A binder for this site must cover exposed hydrophobic side chains on strands and loops while satisfying the acidic groups and backbone atoms among them. The target is phage tail assembly chaperone protein E (also listed as 41 or 14), possibly a single domain, and the binder is a nanobody. All structures and outcomes here are computer predictions, with nothing measured at the bench.

Target: MAFRLSKTRTFTATVHVGEESFVATFRALPDAQLSEFDAPGAETQKSFLRRVIAGLDGLLDDQDLPLGFSRELLEDLLDYSDLRVAMLGAYHTGFYRAKAGN

Starting nanobody: EVQLVESGGGLVQPGGSLRLSCAASGYDFSNNWMGWYRQAPGKGREFVAAISFAGFTTYADSVKGRFTISRDNSKNTVYLQMNSLRAEDTAVYYCAALGGYRNKFAYWGQGTQVTVSS

The two are predicted to dock like this:
């Protein structure tokens, strides 16, 4: 089957946080768009994740009720450095895993 | 048009089992939770269980260990296996899909009656 190069490419990856996890849907950015995210620091991490996150699945509130994907939910997650790092790791691992197979 | 269609309700004796099904159509429920609520006569609608597209589950305390939710994404169908049924499980069971902001289930089925009695 021939490969289709879509205008928007996405993949999913599991984000691990200790013994818990959720799934993110990421937009795969072409290398040409990565240079704007070269600066270190939290705001660059947040800007990158805002650009690439297209969905969040499997999140619960503190009463174990489902949380649906929204801009507000994303911003709540982005405010924690450990969650940002976990999501960044999932993006990079997931991007290479999709290309290499698993 | 979004439709959620429940089936599998009925009359069962205490200690018995039922399996409910909910087929969804007319919407792409990817990255979305589906679940079950129930309403007993004279009471408000209460959460029973939910399952995410990726298979994460959550249950109300009153049903943990007795009910199992599962999902077949190829058919957009959610199942509720109800074991060790009790009289207090008697209710109309509603299939629901999360479609709105923050814990707002926006799509609902018509409901299926489950009656647990001798």
């Amino acid at each position: 089957m021939a490969f289709r190069l879509s205008k928007t490419r996405t993949f999913t990856a599991t984000v691990h946080v200790g013994e818990e996890s959720f799934v993110a849907t990421f937009r795969a950015l072409p290398d040409a768009q990565l240079s704007e995210f070269d600066a270190p620091g939290a705001e660059t991490q947040k800007s990158f994740l805002r650009r690439v996150i297209a969905g969040l699945d499997g999140l619960l509130d503190d009463q174990d009720l489902p949380l649906g994907f929204s801009r507000e939910l994303l911003e709540d997650l982005l405010d924690y450095s450990d969650l940002r790092v976990a999501m960044l790791g999932a993006y990079h691992t997931g991007f290479y895993r999709a290309k290499a197979g698993n | 048009e979004v439709q959620l269609v429940e089936s599998g309700g009925g009359l069962v004796q205490p200690g018995g089992s039922l399996r409910l099904s909910c087929a969804a159509s007319g919407y792409d429920f990817s990255n979305n939770w589906m679940g079950w609520y129930r309403q007993a006569p004279g009471k408000g609608r209460e959460f029973v269980a939910a399952i995410s597209f990726a298979g994460f589950t959550t249950y109300a305390d009153s049903v943990k260990g007795r009910f199992t939710i599962s999902r077949d994404n190829s058919k957009n169908t959610v199942y509720l296996q109800m074991n060790s049924l009790r009289a207090e499980d008697t209710a109309v069971y509603y299939c629901a899909a999360l479609g709105g902001y923050r814990n707002k289930f926006a799509y609902w089925g018509q409901g299926t009656q489950v009656t647990v009695s001798s």

Numbering is sequential along each chain, and residues are the nanobody's unless assigned to the target. Each mutant is compared with the working design, the best so far.

Q: How does A54->F/R102->H look for binding?

A: Promising: predicted binding improves, and this becomes the working design. In CDR2, F54 keeps alanine's contact with target V23 and backbone hydrogen bond to target D57, while adding packing against target T12 and D57. In CDR3, arginine only grazes the surface, whereas H102 hydrogen-bonds to target S70 and rests on target E72. Either closer fit may outweigh N31's lost bond to target T25.

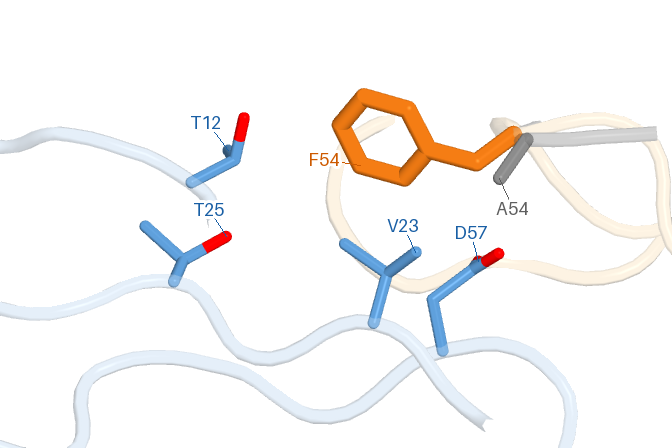
A54->F, with the old side chain gray, the new one orange, and target T12, V23, T25 and D57 blue. In every panel, a dashed line is a polar contact in that particular model; the description keeps to bonds found in a majority of the models.

Q: Might the S52->R mutant be expected to bind more poorly?

A: Yes, far poorer binding is expected. This CDR2 serine hydrogen-bonds to target D57, and with arginine the nanobody cannot be placed reliably. Although the charge suits aspartate, the long side chain probably lacks room.

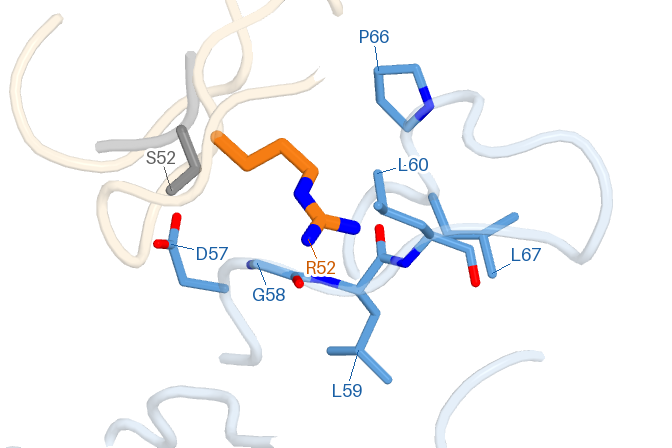
S52->R laid onto the working design's pose, near target D57, G58, L60 and P66.

Q: Can you determine whether binding rises after F53->Y/F56->K/N103->W?

A: It falls in the prediction. In CDR2, Y53 preserves a backbone bond to target D57, while K56 bonds to the backbone of target S21 but gives up phenylalanine's packing on target F22 and V23. In CDR3, W103 loses asparagine's contact with target L67 and bond to target G68. Either loss could matter.

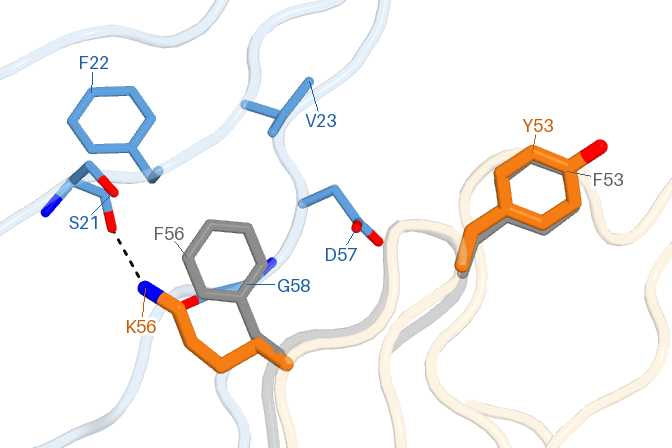
F56->K/F53->Y beside target S21, F22, V23, D57 and G58.

Q: Is the effect of N103->T on affinity positive, negative, or null?

A: Negative, as modelled. Asparagine lies against target L67 and hydrogen-bonds to the backbone of target G68. Threonine, probably too short to reach, makes no lasting contact, and F105 also leaves target P66.

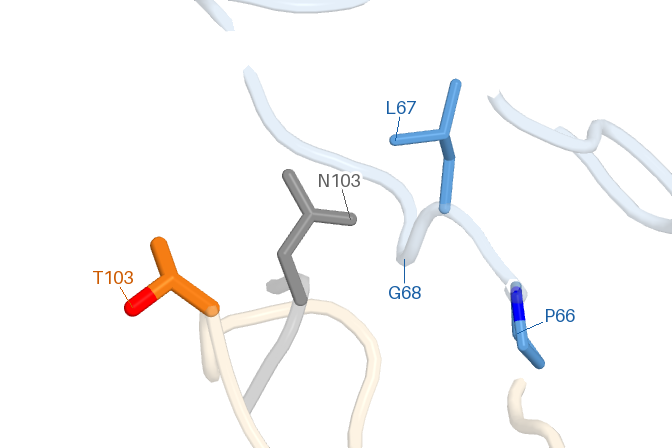
N103->T beside target P66, L67 and G68.

Q: Does T58->E/N103->D help or hurt?

A: It hurts predicted binding badly, leaving no trustworthy bound arrangement. T58, in CDR2, touches target L60 and bonds to the backbone of target D64, as N103 does to target G68. Carboxylates cannot donate hydrogen bonds and may be repelled by this acidic surface, though neither swap is tested alone.

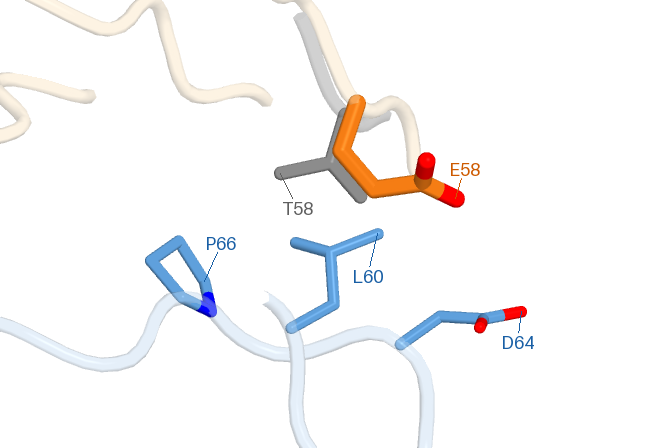
T58->E beside target L60, D64 and P66.

Q: What verdict would you give F53->L/F56->W?

A: Strongly unfavourable; computed binding goes down. F53 bonds through its backbone to target D57, and F56 fits against target S21, F22, V23 and G58. The mutant's placement is too uncertain to show which CDR2 swap disrupts this.

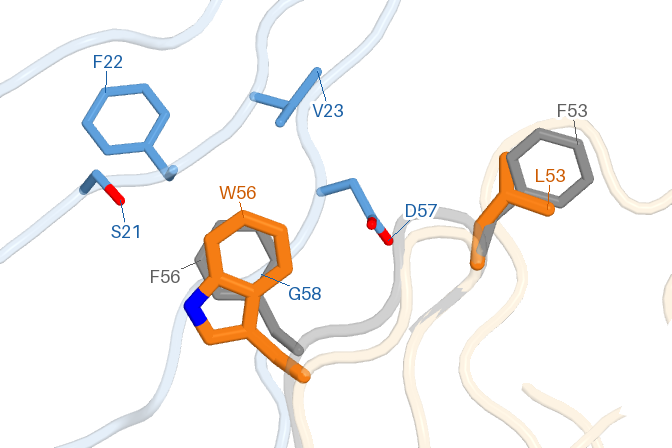
F56->W/F53->L beside target S21, F22, V23, D57 and G58.

Q: How does W33->L look for binding?

A: Very poor; predicted binding deteriorates sharply. This CDR1 tryptophan spans target G58, L60 and P66 and hydrogen-bonds to the backbone of target L67. Leucine lacks both the broad ring and its NH donor, which may be why no dependable complex emerges.

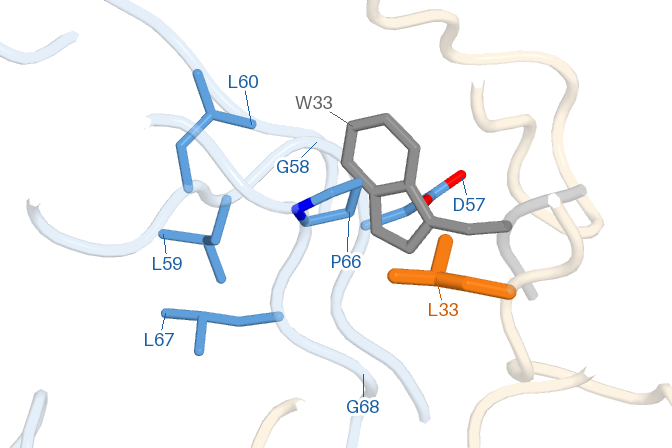
W33->L beside target G58, L60, P66 and L67.

Q: Might the G99->E mutant be expected to bind more poorly?

A: No; it is predicted to bind better, and the swap is kept. Neither residue at this CDR3 position holds a target contact. However, G100 gains a backbone-to-backbone bond with target G68, and Y101 settles against target L67 and E72. Replacing flexible glycine plausibly steadies the loop.

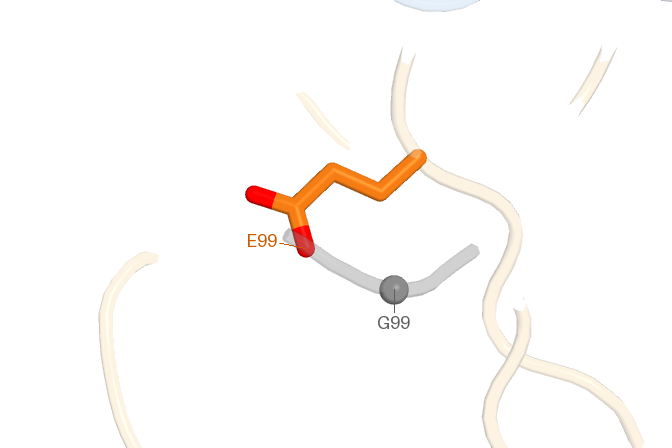
G99->E, with no target residue close enough to draw.

Q: Does binding rise after K104->R?

A: No, modelled binding falls. Neither positive side chain engages the target steadily from this CDR3 position. Y101 leaves target D76, while L98 and F105 gain contacts with target G68 and P66, respectively. These mixed changes do not explain the decline.

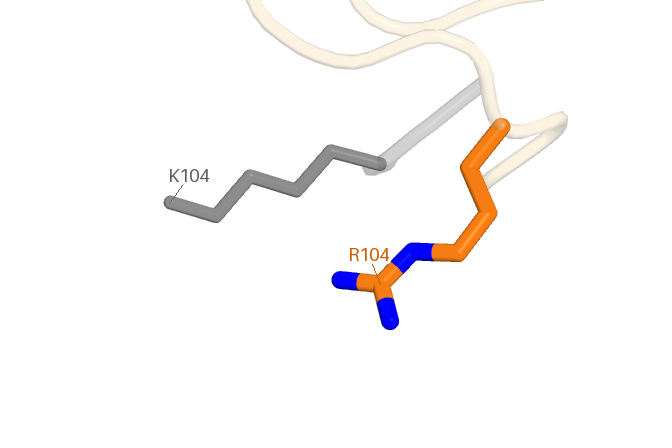
K104->R, with the old binder laid onto the new pose and no target residue nearby.

Q: Is the effect of T58->V/Y101->N on affinity positive, negative, or null?

A: Strongly negative in the prediction. Valine touches target L60, D64 and P66 but lacks threonine's hydroxyl, and the bond to target D64 disappears. In CDR3, Y101 lies along target L67, E72 and L73 and bonds to target D76, whereas asparagine only skims the surface. The two losses cannot be separated here.

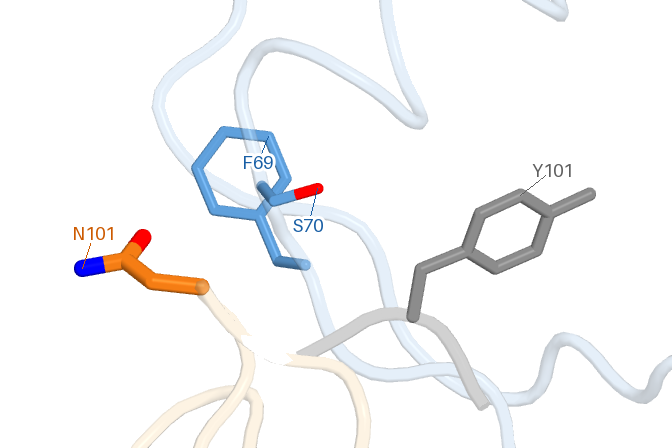
Y101->N near target F69 and S70, with the old binder laid onto the new pose.

Q: Does F56->W alone help or hurt?

A: It hurts computed binding greatly. Tryptophan retains contact with target G58 but loses target S21, F22 and V23, and N103 loses a bond to the backbone of target P66. The larger ring apparently fits this strand poorly, so being aromatic is not enough.

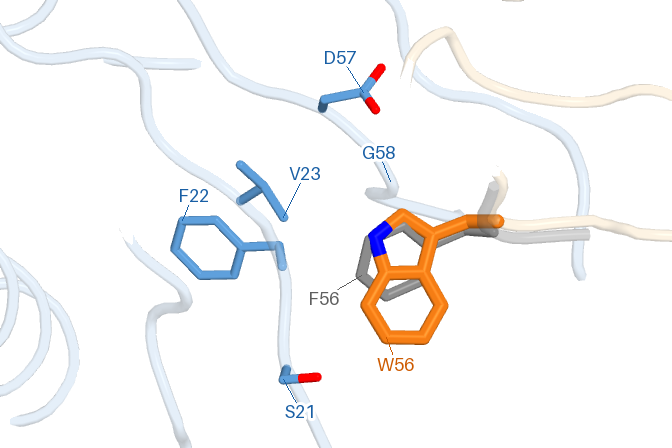
F56->W beside target S21, F22, V23, D57 and G58.

Q: What verdict would you give G100->N/A106->T?

A: Neutral; predicted binding is about flat, and neither CDR3 swap is kept. Glycine's backbone bond to target G68 gives way to one between Y101 and target F69. Y101 leaves target L67, E72 and L73, perhaps offset by new packing from T58 and L98. Position 106 has no steady contact either way.

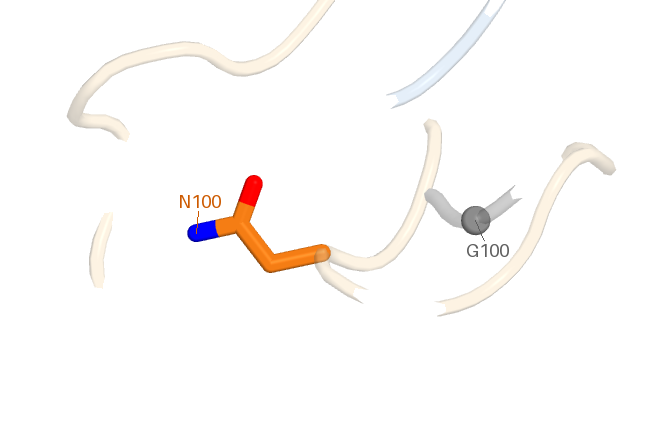
G100->N, with the old binder overlaid on the new pose and no target residue nearby.

Q: How does G55->E/G100->N look for binding?

A: Unremarkable, with modelled binding about unchanged, so the working design stands. In CDR2, glutamate loses glycine's faint contact with target D57. N100 again forfeits the bond to target G68, while Y101 shifts onto target F69, apparently an even trade.

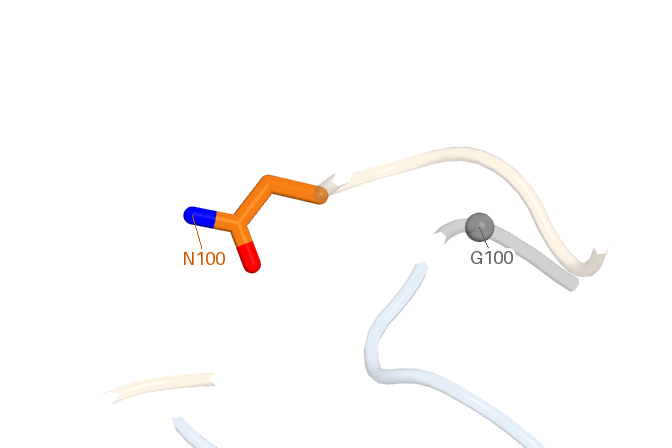
G100->N, with the old binder placed on this mutant's pose and no target residue in range.

Q: Might G55->E/G100->N/Y101->S be expected to bind more poorly?

A: No; better binding is expected, and all three swaps enter the working design. Serine abandons tyrosine's contacts, and E55 holds none. Yet N100 now nestles against target G68 and F69, and N103 trades its bond to target P66 for one to target G68, regaining contact with target L67. Only Y101->S distinguishes this from the previous mutant, suggesting that, in this setting, serine lets its neighbours seat better.

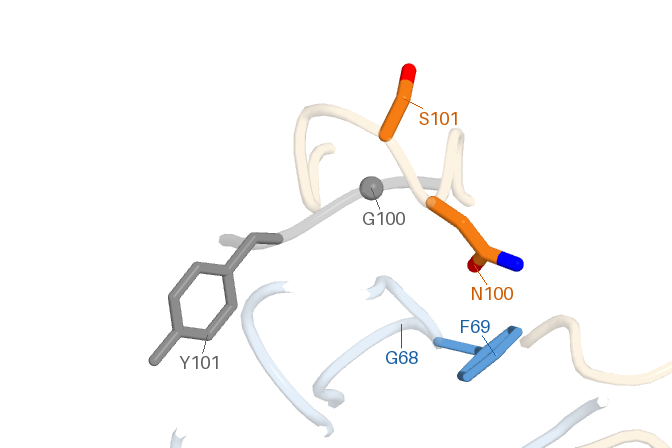
Y101->S/G100->N near target G68 and F69, with the old binder laid onto the new pose.

Q: Can you determine whether binding rises after F53->Y/F54->G/E99->D?

A: It is predicted to fall. Glycine keeps the backbone bond to target D57 but loses F54's packing on target T12, V23 and D57. Y53 loses its position's bond to target D57, and D99, like glutamate, holds no contact. Lost hydrophobic cover is a plausible cause, though no swap is isolated.

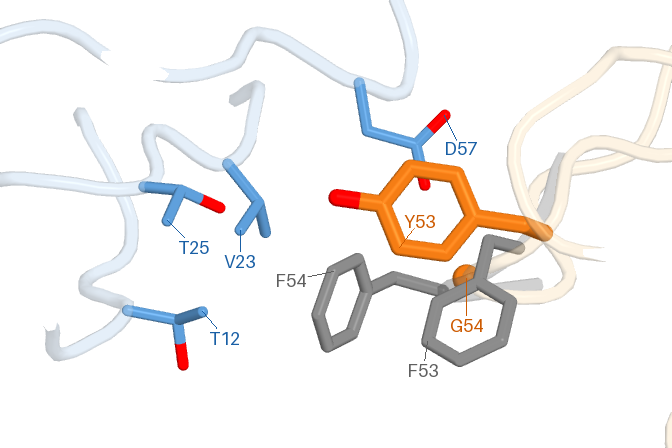
F54->G/F53->Y beside target T12, V23, T25 and D57.

Q: Is the effect of F53->L/F56->L on affinity positive, negative, or null?

A: Strongly negative, as computed, with no reliable placement. Leucine may fail to reproduce F56's flat contact with target S21, F22 and V23. However, F53->L could also disturb the backbone that bonds to target D57.

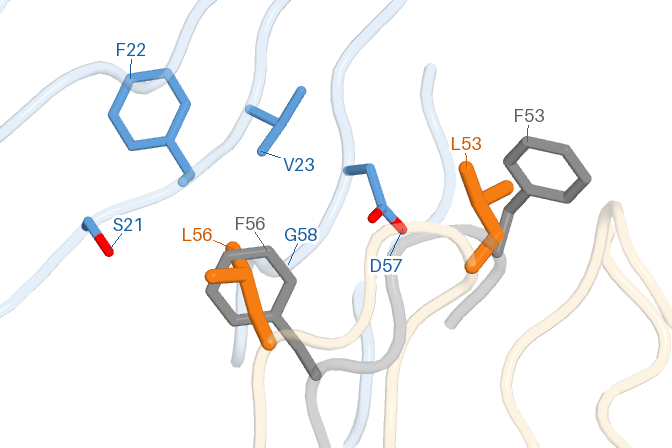
F56->L/F53->L beside target S21, F22, V23, D57 and G58.

Q: Does N32->R/A106->T help or hurt?

A: Neither; predicted binding is similar, and the working design stands. N32, in CDR1, merely brushes target D57, and arginine finds no steady partner. Position 106 stays unengaged, so there seems little to gain or lose.

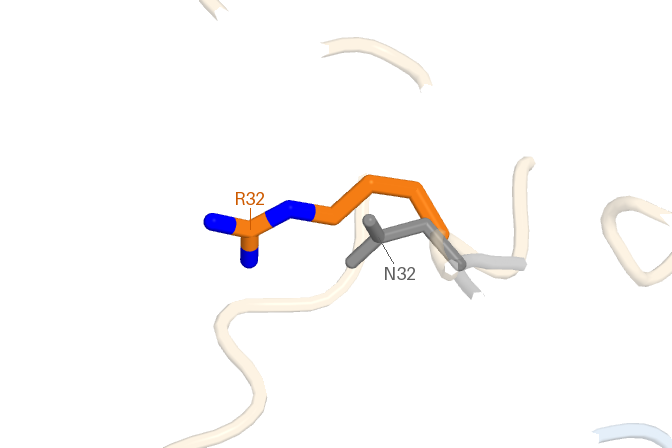
N32->R, with no target residue close enough to draw.

The best design carries A54->F/G55->E/G99->E/G100->N/Y101->S/R102->H. It is predicted to bind far better than the start, with moderate confidence in its interface.

Final nanobody: EVQLVESGGGLVQPGGSLRLSCAASGYDFSNNWMGWYRQAPGKGREFVAAISFFEFTTYADSVKGRFTISRDNSKNTVYLQMNSLRAEDTAVYYCAALENSHNKFAYWGQGTQVTVSS

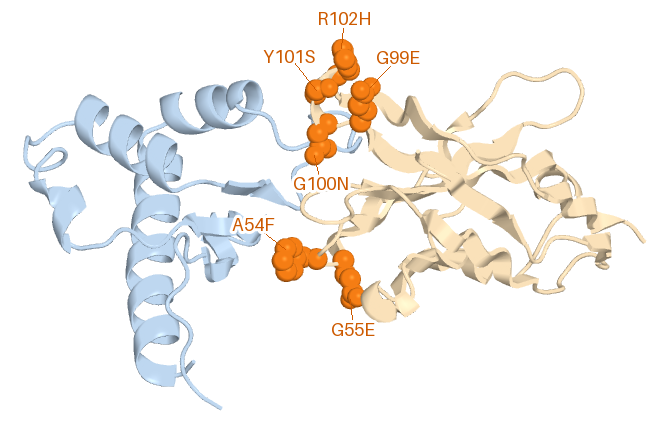
The final complex, with the target pale blue, the binder pale orange and changed side chains as orange spheres.

For this target, the predictions favour well-fitted aromatic rings: W33 over target G58, L60 and P66, F56 against target S21, F22 and V23, and probably F54 beside target T12 and V23. They also favour compact hydrogen-bonding side chains, with S52 meeting target D57, and T58 and N103 reaching the target backbone at D64 and G68. The backbones of F53 and F54 add bonds to target D57. In CDR3, E99 and S101 seem to help indirectly, with N100 resting on target G68 and F69.

The predictions discourage arginine at 52 or 104, leucine at 33, tryptophan at 56 and threonine at 103. Combined swaps also warn, less specifically, against acids at 58 and 103 and against removing the rings at 53, 54 and 56.